An arginine projects from a helix of the target, a thioredoxin protein from Alphaproteobacteria, placing a positive charge among the phenylalanines and leucines of the site. A nearby loop adds another phenylalanine and a lysine.

Target sequence: MLKKLDQIEEARKLGDPVALERELAANPDNHEARLKLAKILNVEGRRDEAAEHLLQIMRKDRAFDDDGARRQLLQFFEVWGFKDPATVAARRKLSAMLFS

The starting binder is an antibody Fv: VH: QVQLVQSGAEVKKPGSSVKVSCKASGYIFLAADYHWVRQAPGQGLEWMGEIDPLLGITDYNQRFKGRVTITADESTSTAYMELSSLRSEDTAVYYCARQGIQEPYPFDIWGQGTLVTVSS VL: DIVMTQTPLSLSVTPGQPASISCRSSQSLLASNGDTYLHWYLQKPGQSPQLLIYEVSNRFSGVPDRFSGSGSGTDFTLKISRVEAEDVGVYYCMQMSNSPDTFGQGTKLEIK

The two are predicted to dock like this:
Amino acid sequence: MLKKLDQIEEARKLGDPVALERELAANPDNHEARLKLAKILNVEGRRDEAAEHLLQIMRKDRAFDDDGARRQLLQFFEVWGFKDPATVAARRKLSAMLFS
Amino acid sequence: QVQLVQSGAEVKKPGSSVKVSCKASGYIFLAADYHWVRQAPGQGLEWMGEIDPLLGITDYNQRFKGRVTITADESTSTAYMELSSLRSEDTAVYYCARQGIQEPYPFDIWGQGTLVTVSS
Amino acid sequence: DIVMTQTPLSLSVTPGQPASISCRSSQSLLASNGDTYLHWYLQKPGQSPQLLIYEVSNRFSGVPDRFSGSGSGTDFTLKISRVEAEDVGVYYCMQMSNSPDTFGQGTKLEIK
């Protein structure tokens, strides 16, 4: 409720997703840009895409921004809920990444 | 063997709290969710809540109005359920059950149950 | 909360005869991804519940093929094609499509 409104307000400040996608095409390891893009995609309702970007950061650099990708994913799950298909899919992928 | 083993039966007075443990073995503890379900004598099953121990996120049945706390301890592969402000109607068998994340069979393993009796 | 209503609440069956248990939900259990998280459990006398059928119609490992599940939306059925003595106990449907998870009241199966 309040957490959902916070996510919407934050995303509005992050800029143009097309520009961020262009930055990522030029440098796929720009984790800051990827984190920003994930936040925007979440507000646009593109939950699976948002989660995949955070998982990509964790695959390459789990410590980025003081575990920031993991912390952001948890914030998404708080709003999406346990039952949301995007939560289920992302949790399965994260579990597979950590426990093969 | 894959199993969930719960702590023993307890007798409690109204107004007190109880904490039931659920120890997992035979699989990776963090690769599953842990659910708590209770059954009053002669009654059906009632879901209480769940925890994802990897991420520390919980979901609770609002019927319990914040009296339930579910936690997990990775170092001992143990999930816990604490029920506070006990009443006589909380007398029940309390079960833990797991749901795997990668192979998500719902409640494919249950603990043996823990009888909690609340009486003055 | 989604209310799960089972009928009948009690069932007495001659061995070898079929049995059918209905489970109706107060709202659709169809999730946005197309899955339906409706499950069936059996609690034999003195035991913890055990998983029989998950996601409407999938038999869990080790469950005899005389058990089958069907249904969609709000109406679901568990069928036992030929009841055996080991089938006695209380059958529960349960939904996980919406929080909180909720069970039906149970259907007690007895042999007559």
């Amino acid at each position: 409720m309040l957490k959902k409104l916070d996510q919407i307000e934050e995303a509005r400040k992050l800029g143009d997703p097309v520009a961020l996608e262009r930055e990522l095409a030029a440098n796929p390891d720009n984790h800051e840009a990827r984190l920003k893009l994930a936040k925007i995609l979440n507000v646009e309702g593109r939950r699976d895409e948002a989660a995949e970007h955070l998982l990509q950061i964790m695959r390459k650099d789990r410590a980025f921004d003081d575990d920031g990708a993991r912390r952001q994913l948890l914030q998404f799950f708080e709003v999406w809920g346990f039952k949301d298909p995007a939560t289920v899919a992302a949790r399965r992928k994260l579990s597979a990444m950590l426990f093969s | 063997q894959v199993q969930l083993v719960q702590s023993g039966a307890e007798v409690k007075k109204p107004g007190s709290s109880v904490k039931v443990s659920c120890k997992a073995s035979g699989y990776i503890f963090l690769a599953a969710d842990y659910h708590w379900v209770r059954q009053a004598p002669g009654q059906g099953l009632e879901w209480m809540g769940e925890i994802d121990p990897l991420l520390g996120i919980t979901d609770y049945n609002q019927r319990f109005k914040g009296r339930v706390t579910i936690t997990a301890d990775e170092s001992t592969s143990t999930a816990y359920m604490e029920l506070s402000s006990l009443r006589s109607e909380d007398t029940a068998v309390y079960y833990c059950a797991r749901q795997g994340i990668q192979e998500p069979y719902p409640f494919d393993i249950w603990g043996q149950g823990t009888l909690v009796t609340v009486s003055s | 909360d989604i209310v799960m209503t089972q009928t009948p609440l009690s069932l007495s069956v001659t061995p070898g005869q079929p049995a059918s248990i209905s489970c109706r939900s107060s709202q659709s259990l169809l999730a946005s991804n197309g899955d339906t998280y409706l499950h069936w459990y059996l609690q034999k006398p003195g035991q913890s519940p055990q998983l029989l059928i998950y996601e409407v119609s999938n038999r869990f490992s080790g469950v005899p093929d005389r058990f089958s599940g069907s249904g969609s939306g709000t109406d679901f059925t568990l069928k036992i094609s030929r009841v055996e003595a080991e089938d006695v106990g209380v059958y529960y449907c349960m939904q996980m499509s919406n929080s909180p998870d909720t069970f039906g009241q149970g259907t007690k199966l007895e042999i007559k």

Numbering is sequential along each chain and follows no antibody scheme. All structures are predicted, and every effect reported here is computed from the modelled interface rather than measured.

The arginine is target R91, which starts out forming salt bridges with heavy-chain D33 and D52. The lysine, target K83, pairs with heavy-chain E50 and light-chain D101. Hydrophobic side chains of CDR-H1 and CDR-H2 cover target L74, F77, F82, L94, L98 and F99, while CDR-H3 lies along the helix around target S95. Each mutant is made from the parent, meaning the best design so far, and compared with it.

Predicted affinity for the heavy-chain D52M mutant goes down. The aspartate, in CDR-H2, rests against target F82 and forms a salt bridge with target R91. Methionine still touches both but has no charge to offer the arginine. Nearby, heavy-chain E50 loses contact with target F82, and heavy-chain I57 with target F77. Packing alone seems a poor substitute for the charge pair.

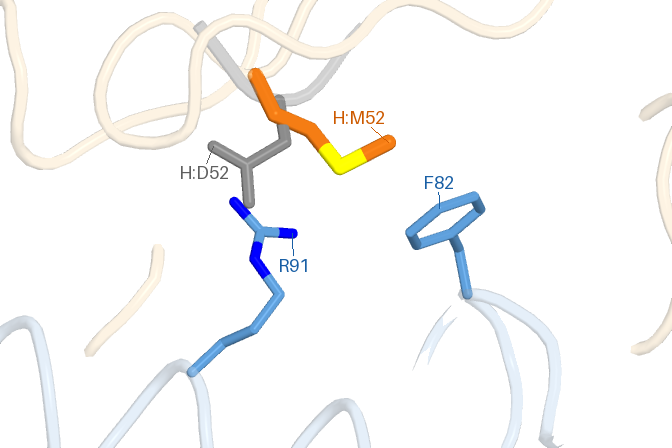
Heavy-chain D52M beside target F82 and R91, with the old side chain in gray, the new one in orange and target residues in blue. Here and below, any dashes link polar atoms that lie close in one sampled model; a bond that most other predictions lack is treated as absent in the text.

In the heavy-chain Q102D + light-chain A31L + light-chain D101T mutant, modelled recognition of the target is far poorer than in the parent. Before the changes, heavy-chain Q102 hydrogen-bonds to target S95, light-chain D101 pairs with target K83, and light-chain A31 has no consistent partner. Afterwards the antibody cannot be placed reliably, so there are no new contacts to read. Disturbing polar interactions in separate parts of the site is a plausible cause, but this mutant cannot assign the loss to any one change.

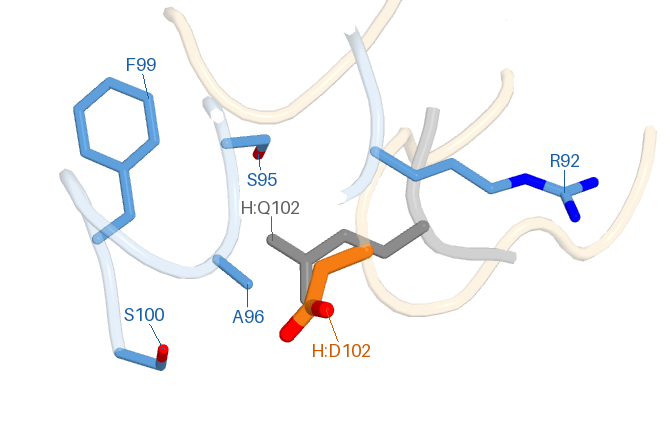
Heavy-chain Q102D with target R92, S95, A96, F99 and S100.

The computed verdict on heavy-chain L30I + heavy-chain D33G + light-chain S97I is reduced binding. Heavy-chain I30 meets target F99 as the leucine does, and light-chain position 97 only grazes target K83 in either form. The clearest difference is in CDR-H1, where glycine gives up the salt bridge to target R91. That is the likeliest cost, though the changes are not separated and the backbone hydrogen bond from light-chain M96 to target K83 also disappears.

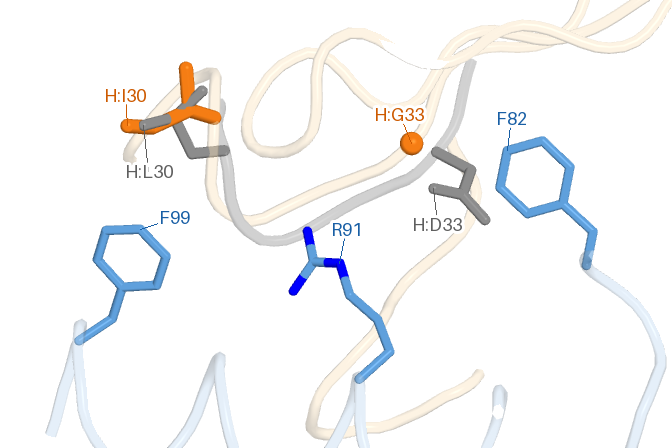
Heavy-chain L30I + D33G with target F82, R91 and F99.

Predicted affinity falls for heavy-chain I101Y. In CDR-H3, the isoleucine lies against target R91, R92 and S95, whereas tyrosine keeps only the arginines. Its neighbour, heavy-chain Q102, loses its hydrogen bond to target S95 and its contact with target A96. The large ring probably shifts the loop along the helix, and new packing elsewhere, such as heavy-chain P104 against target R92, does not make up for it.

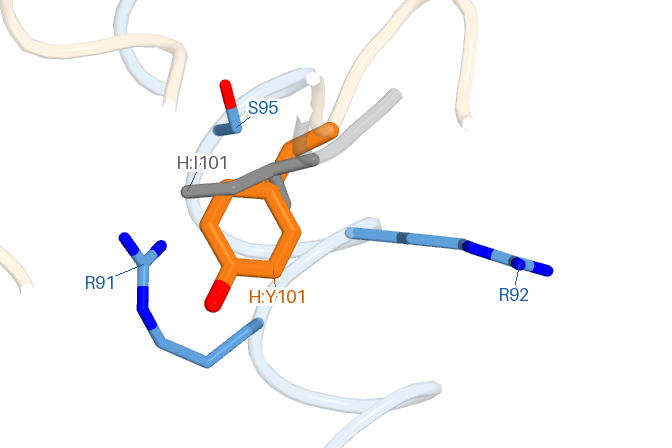
Heavy-chain I101Y beside target R91, R92 and S95.

With heavy-chain I101Q, predicted recognition is about equal to that of the parent. Glutamine gives up the packing against target R91 and R92, but stays on target S95 and adds a hydrogen bond to it. Heavy-chain Q102 keeps its contacts this time. The position appears to accept a flexible polar side chain, with the new bond perhaps offsetting the lost packing. The change is not carried forward.

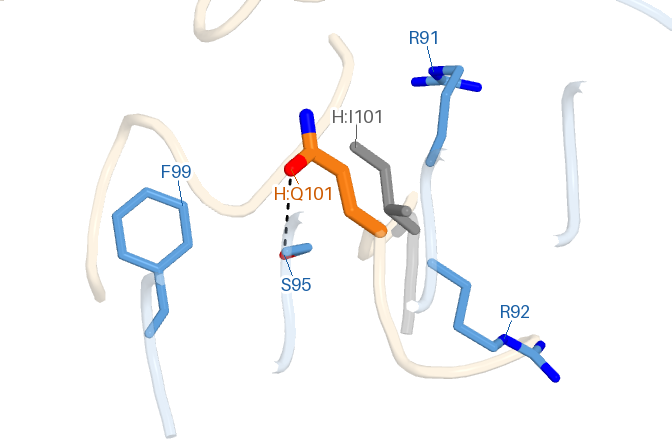
Heavy-chain I101Q beside target R91, R92, S95 and F99.

For heavy-chain L30F, the verdict is weaker predicted binding. Both leucine and phenylalanine touch target F99, but with the ring in place heavy-chain I28 no longer does. Heavy-chain Q102 also leaves target S95 and hydrogen-bonds to the backbone of target R92 instead. Aromatic rings often pack well together, yet here the added bulk seems to unsettle the neighbours.

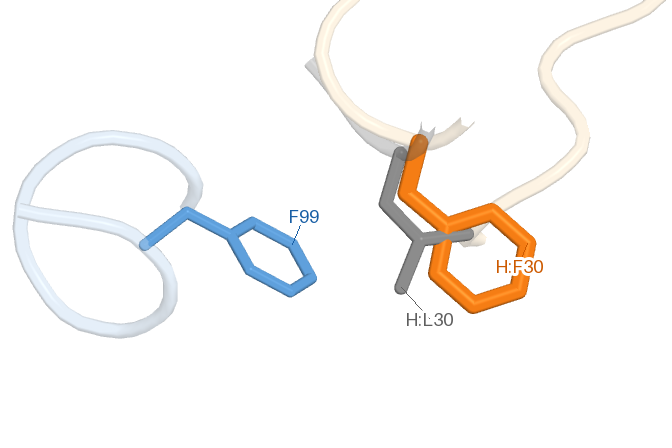
Heavy-chain L30F next to target F99.

Predicted affinity for the heavy-chain D52T mutant drops sharply. No dependable bound arrangement emerges, so the explanation rests on what is removed: the aspartate's salt bridge to target R91 and its packing there and on target F82. Threonine, like methionine, is neutral, which suggests that the charge matters. Its short, branched side chain may also be unable to supply the packing that methionine retains.

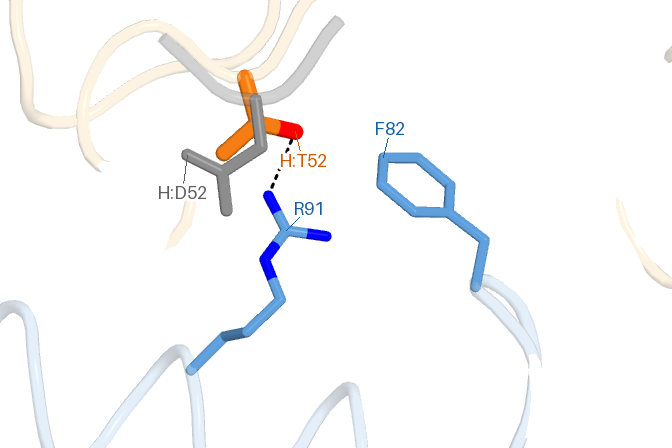
Heavy-chain D52T with target F82 and R91.

In the heavy-chain L54V + light-chain N33S + light-chain N98Q mutant, recognition is expected to be much poorer than in the parent. Heavy-chain L54 normally reaches target L94, L98 and F99 while its backbone hydrogen-bonds to target R70. Light-chain N33 rests on target P85, and light-chain N98 just brushes target K83. The mutant's placement is too uncertain to interpret. Valine may be too short for the hydrophobic patch, but the light-chain changes could contribute as well.

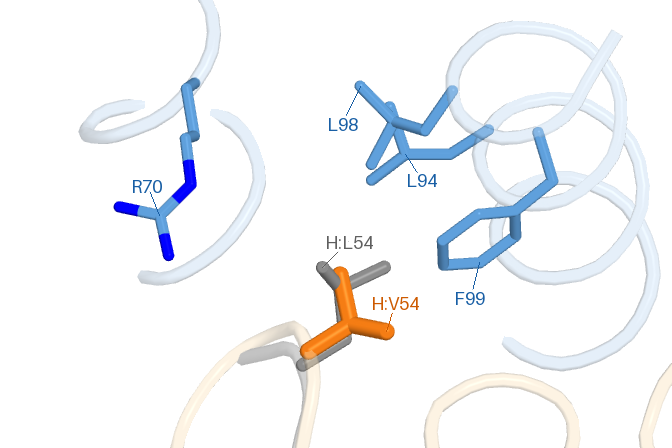
Heavy-chain L54V with target R70, L94, L98 and F99.

The verdict on heavy-chain T58I is essentially unchanged binding in the prediction. Threonine and isoleucine both sit at the very edge of target F82, and no other contact shifts. Extra hydrophobicity apparently earns little at a position that hardly engages the ring. The parent keeps its threonine.

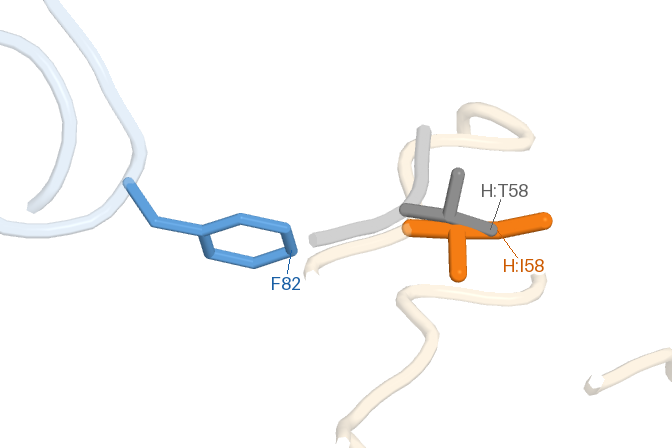
Heavy-chain T58I near target F82.

Predicted affinity for light-chain M96N stays about the same. The methionine, in CDR-L3, hydrogen-bonds to target K83 through its backbone, while asparagine makes only glancing contact. That bond seems dispensable, perhaps because the lysine still has its acidic partners. The starting design remains the parent.

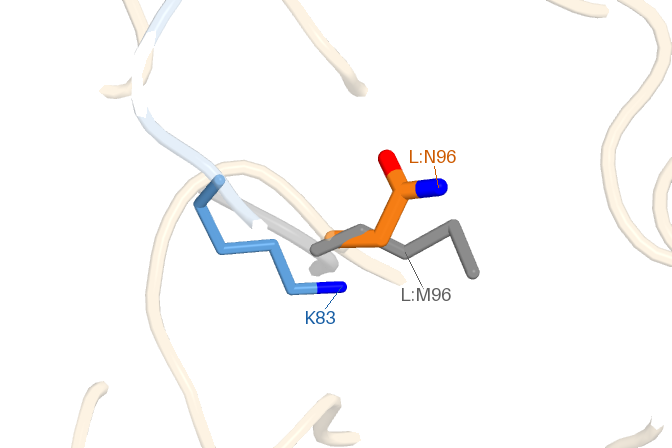
Light-chain M96N near target K83.

In the heavy-chain I57V mutant, modelled recognition is poorer than in the parent. Isoleucine spans target F77 and F82, whereas valine, one carbon smaller, touches target L74 and F82. It may fill this hydrophobic space less completely. The lost contact with target F77 is not a sufficient explanation, since heavy-chain I101Q loses it too without a net penalty.

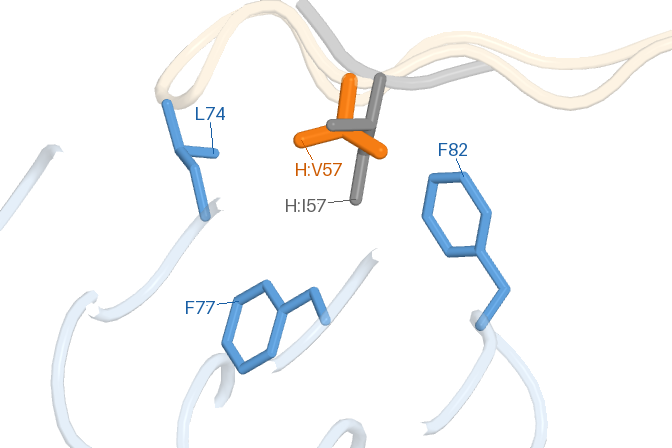
Heavy-chain I57V among target L74, F77 and F82.

The computed verdict on heavy-chain Q102D alone is greatly reduced binding. Glutamine hydrogen-bonds to target S95 and lies against target S95 and A96; with aspartate, the complex has no trustworthy structure. The shorter side chain may fail to reach the serine while bringing a charge into a spot suited to a neutral amide. This change is enough to produce a large loss like that of the earlier triple mutant containing it, leaving the effects of its light-chain companions open.

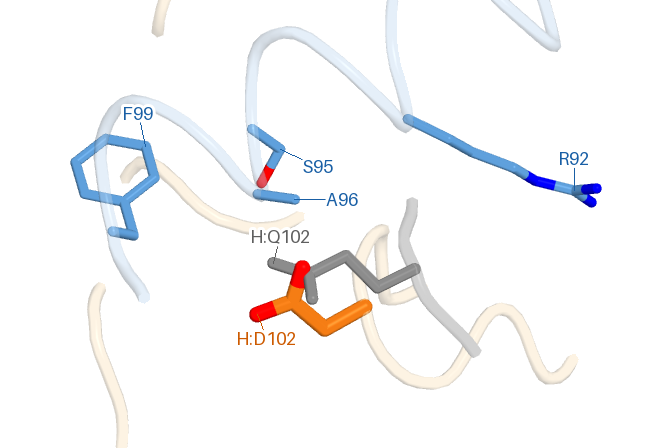
Heavy-chain Q102D with target R92, S95, A96 and F99.

Predicted affinity for the light-chain A31L mutant goes up. Alanine, in CDR-L1, makes no lasting contact, while the longer leucine just reaches target P85. Light-chain S99 also settles against target K83, and heavy-chain I57 leaves target F77. A nonpolar side chain near the proline may help seat the light chain on this side of the site, although such faint contact explains the gain only in part. This mutant becomes the parent, with a change that had earlier been hidden in a losing combination.

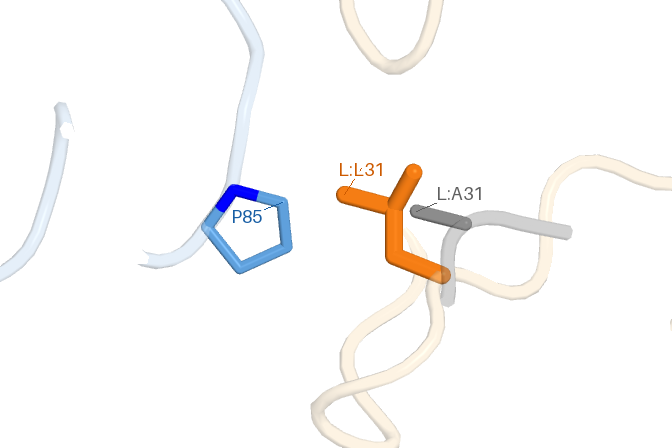
Light-chain A31L near target P85.

With heavy-chain L54I, predicted recognition is poorer than in the new parent. Isoleucine keeps the leucine's contacts with target L98 and F99 and adds target S95, but the backbone hydrogen bond to target R70 is gone. Heavy-chain Q102 also loses its hydrogen bonding to target S95, and heavy-chain I101 comes off target R91. Branching close to the backbone probably fits badly here, a reading consistent with the earlier mutant that carries valine at this position.

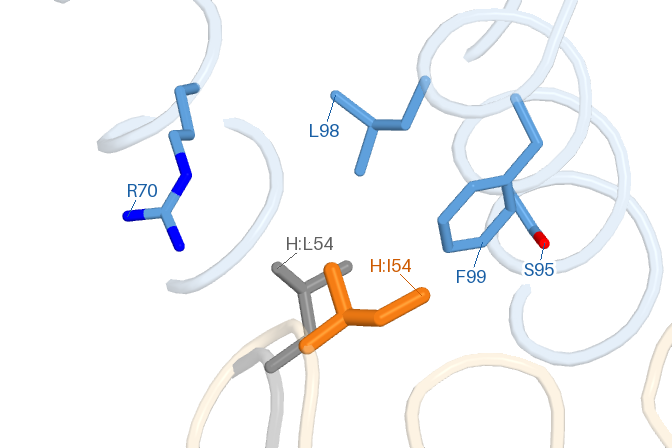
Heavy-chain L54I beside target R70, S95, L98 and F99.

The verdict on heavy-chain E50M is improved binding, as modelled. Glutamate, at the start of CDR-H2, touches target F82 and forms a salt bridge with target K83. Methionine keeps only the contact with the ring. Heavy-chain D59 also leaves target F82, and heavy-chain D52 packs less closely on target R91, so the contacts alone do not explain the gain. Plausibly a nonpolar side chain suits the phenylalanine and avoids the cost of partly burying a carboxylate, while light-chain D101 still serves the lysine. The change joins light-chain A31L in the parent.

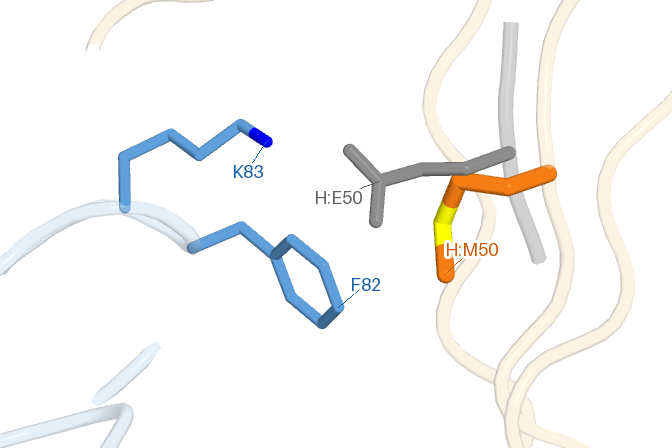
Heavy-chain E50M beside target F82 and K83.

Predicted affinity rises for heavy-chain G100L + heavy-chain P106G + light-chain Y37D. Neither heavy-chain position makes sustained contact with the target before or after, and the light-chain change removes only a marginal contact with target V88. Direct contacts therefore offer no explanation. Replacing a glycine and a proline alters which backbone shapes CDR-H3 can adopt, which might present heavy-chain I101 and Q102 more favorably. No single change can be credited, and all three are carried forward.

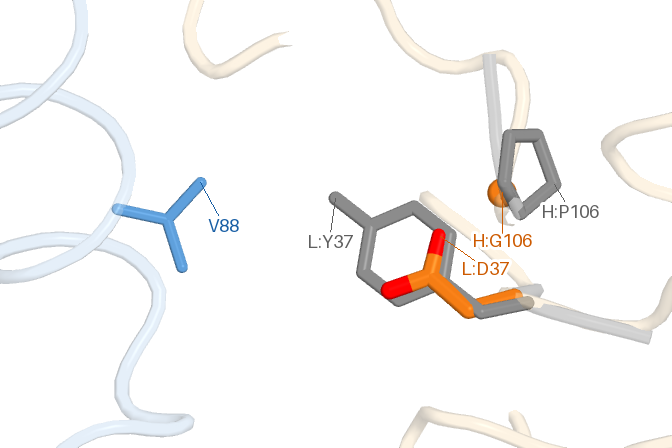
Light-chain Y37D and heavy-chain P106G with target V88.

In the heavy-chain Q102Y mutant, computed recognition is far poorer than in the parent. Glutamine hydrogen-bonds to both the side chain and the backbone of target S95. Tyrosine still lies against target S95 and A96 and bonds to their backbone, but misses the serine hydroxyl. Together with the aspartate result, this suggests that glutamine's particular reach and amide group matter more than simply having a polar residue here. The parent keeps its glutamine.

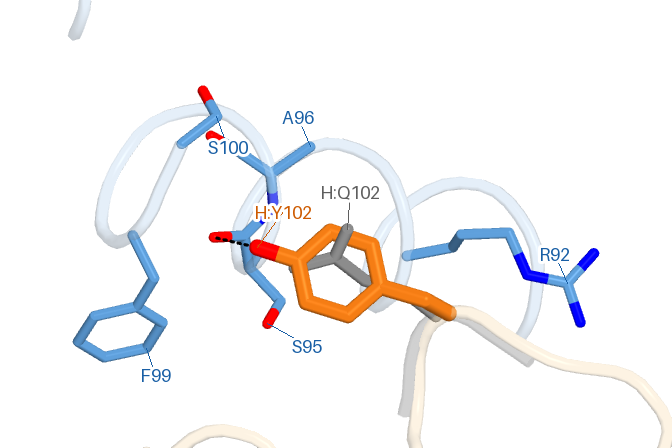
Heavy-chain Q102Y with target R92, S95, A96, F99 and S100.

The best design overall combines heavy-chain E50M + G100L + P106G with light-chain A31L + Y37D. It is predicted to bind far better than the starting antibody, and its interface is modelled with confidence.

Final sequence: VH: QVQLVQSGAEVKKPGSSVKVSCKASGYIFLAADYHWVRQAPGQGLEWMGMIDPLLGITDYNQRFKGRVTITADESTSTAYMELSSLRSEDTAVYYCARQLIQEPYGFDIWGQGTLVTVSS VL: DIVMTQTPLSLSVTPGQPASISCRSSQSLLLSNGDTDLHWYLQKPGQSPQLLIYEVSNRFSGVPDRFSGSGSGTDFTLKISRVEAEDVGVYYCMQMSNSPDTFGQGTKLEIK

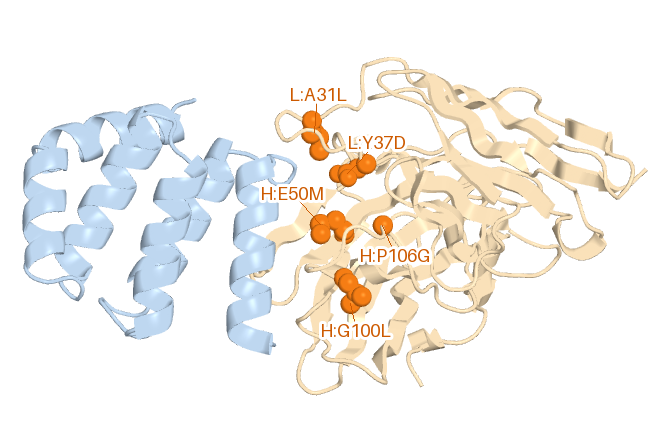
The whole final complex, with the target in pale blue, the binder in pale orange and the side chains that differ from the start as orange spheres.

The predictions favor a binder that meets target R91 with acidic side chains, at heavy-chain D52 and probably D33, and meets target S95 with glutamine at heavy-chain position 102. Around these polar anchors they favor well-fitted aliphatic residues: heavy-chain L30 on target F99, heavy-chain L54 on target L98 and F99, and heavy-chain I57 and M50 on target F82. Heavy-chain L55 covers target L74 and F77 but is never varied. Target K83 can spare its heavy-chain salt bridge with light-chain D101 in place, and leucine is preferred to alanine at light-chain position 31, near target P85. Positions with little or no direct contact, including those in CDR-H3, can also improve predicted binding.

The predictions argue against neutralizing the partners of target R91, replacing heavy-chain Q102 with aspartate or tyrosine, and putting aromatic rings at heavy-chain positions 30 or 101. Even isoleucine for heavy-chain L54 or valine for heavy-chain I57 lowers predicted affinity, so the hydrophobic part of this site appears to select for side-chain shape as well as nonpolar character.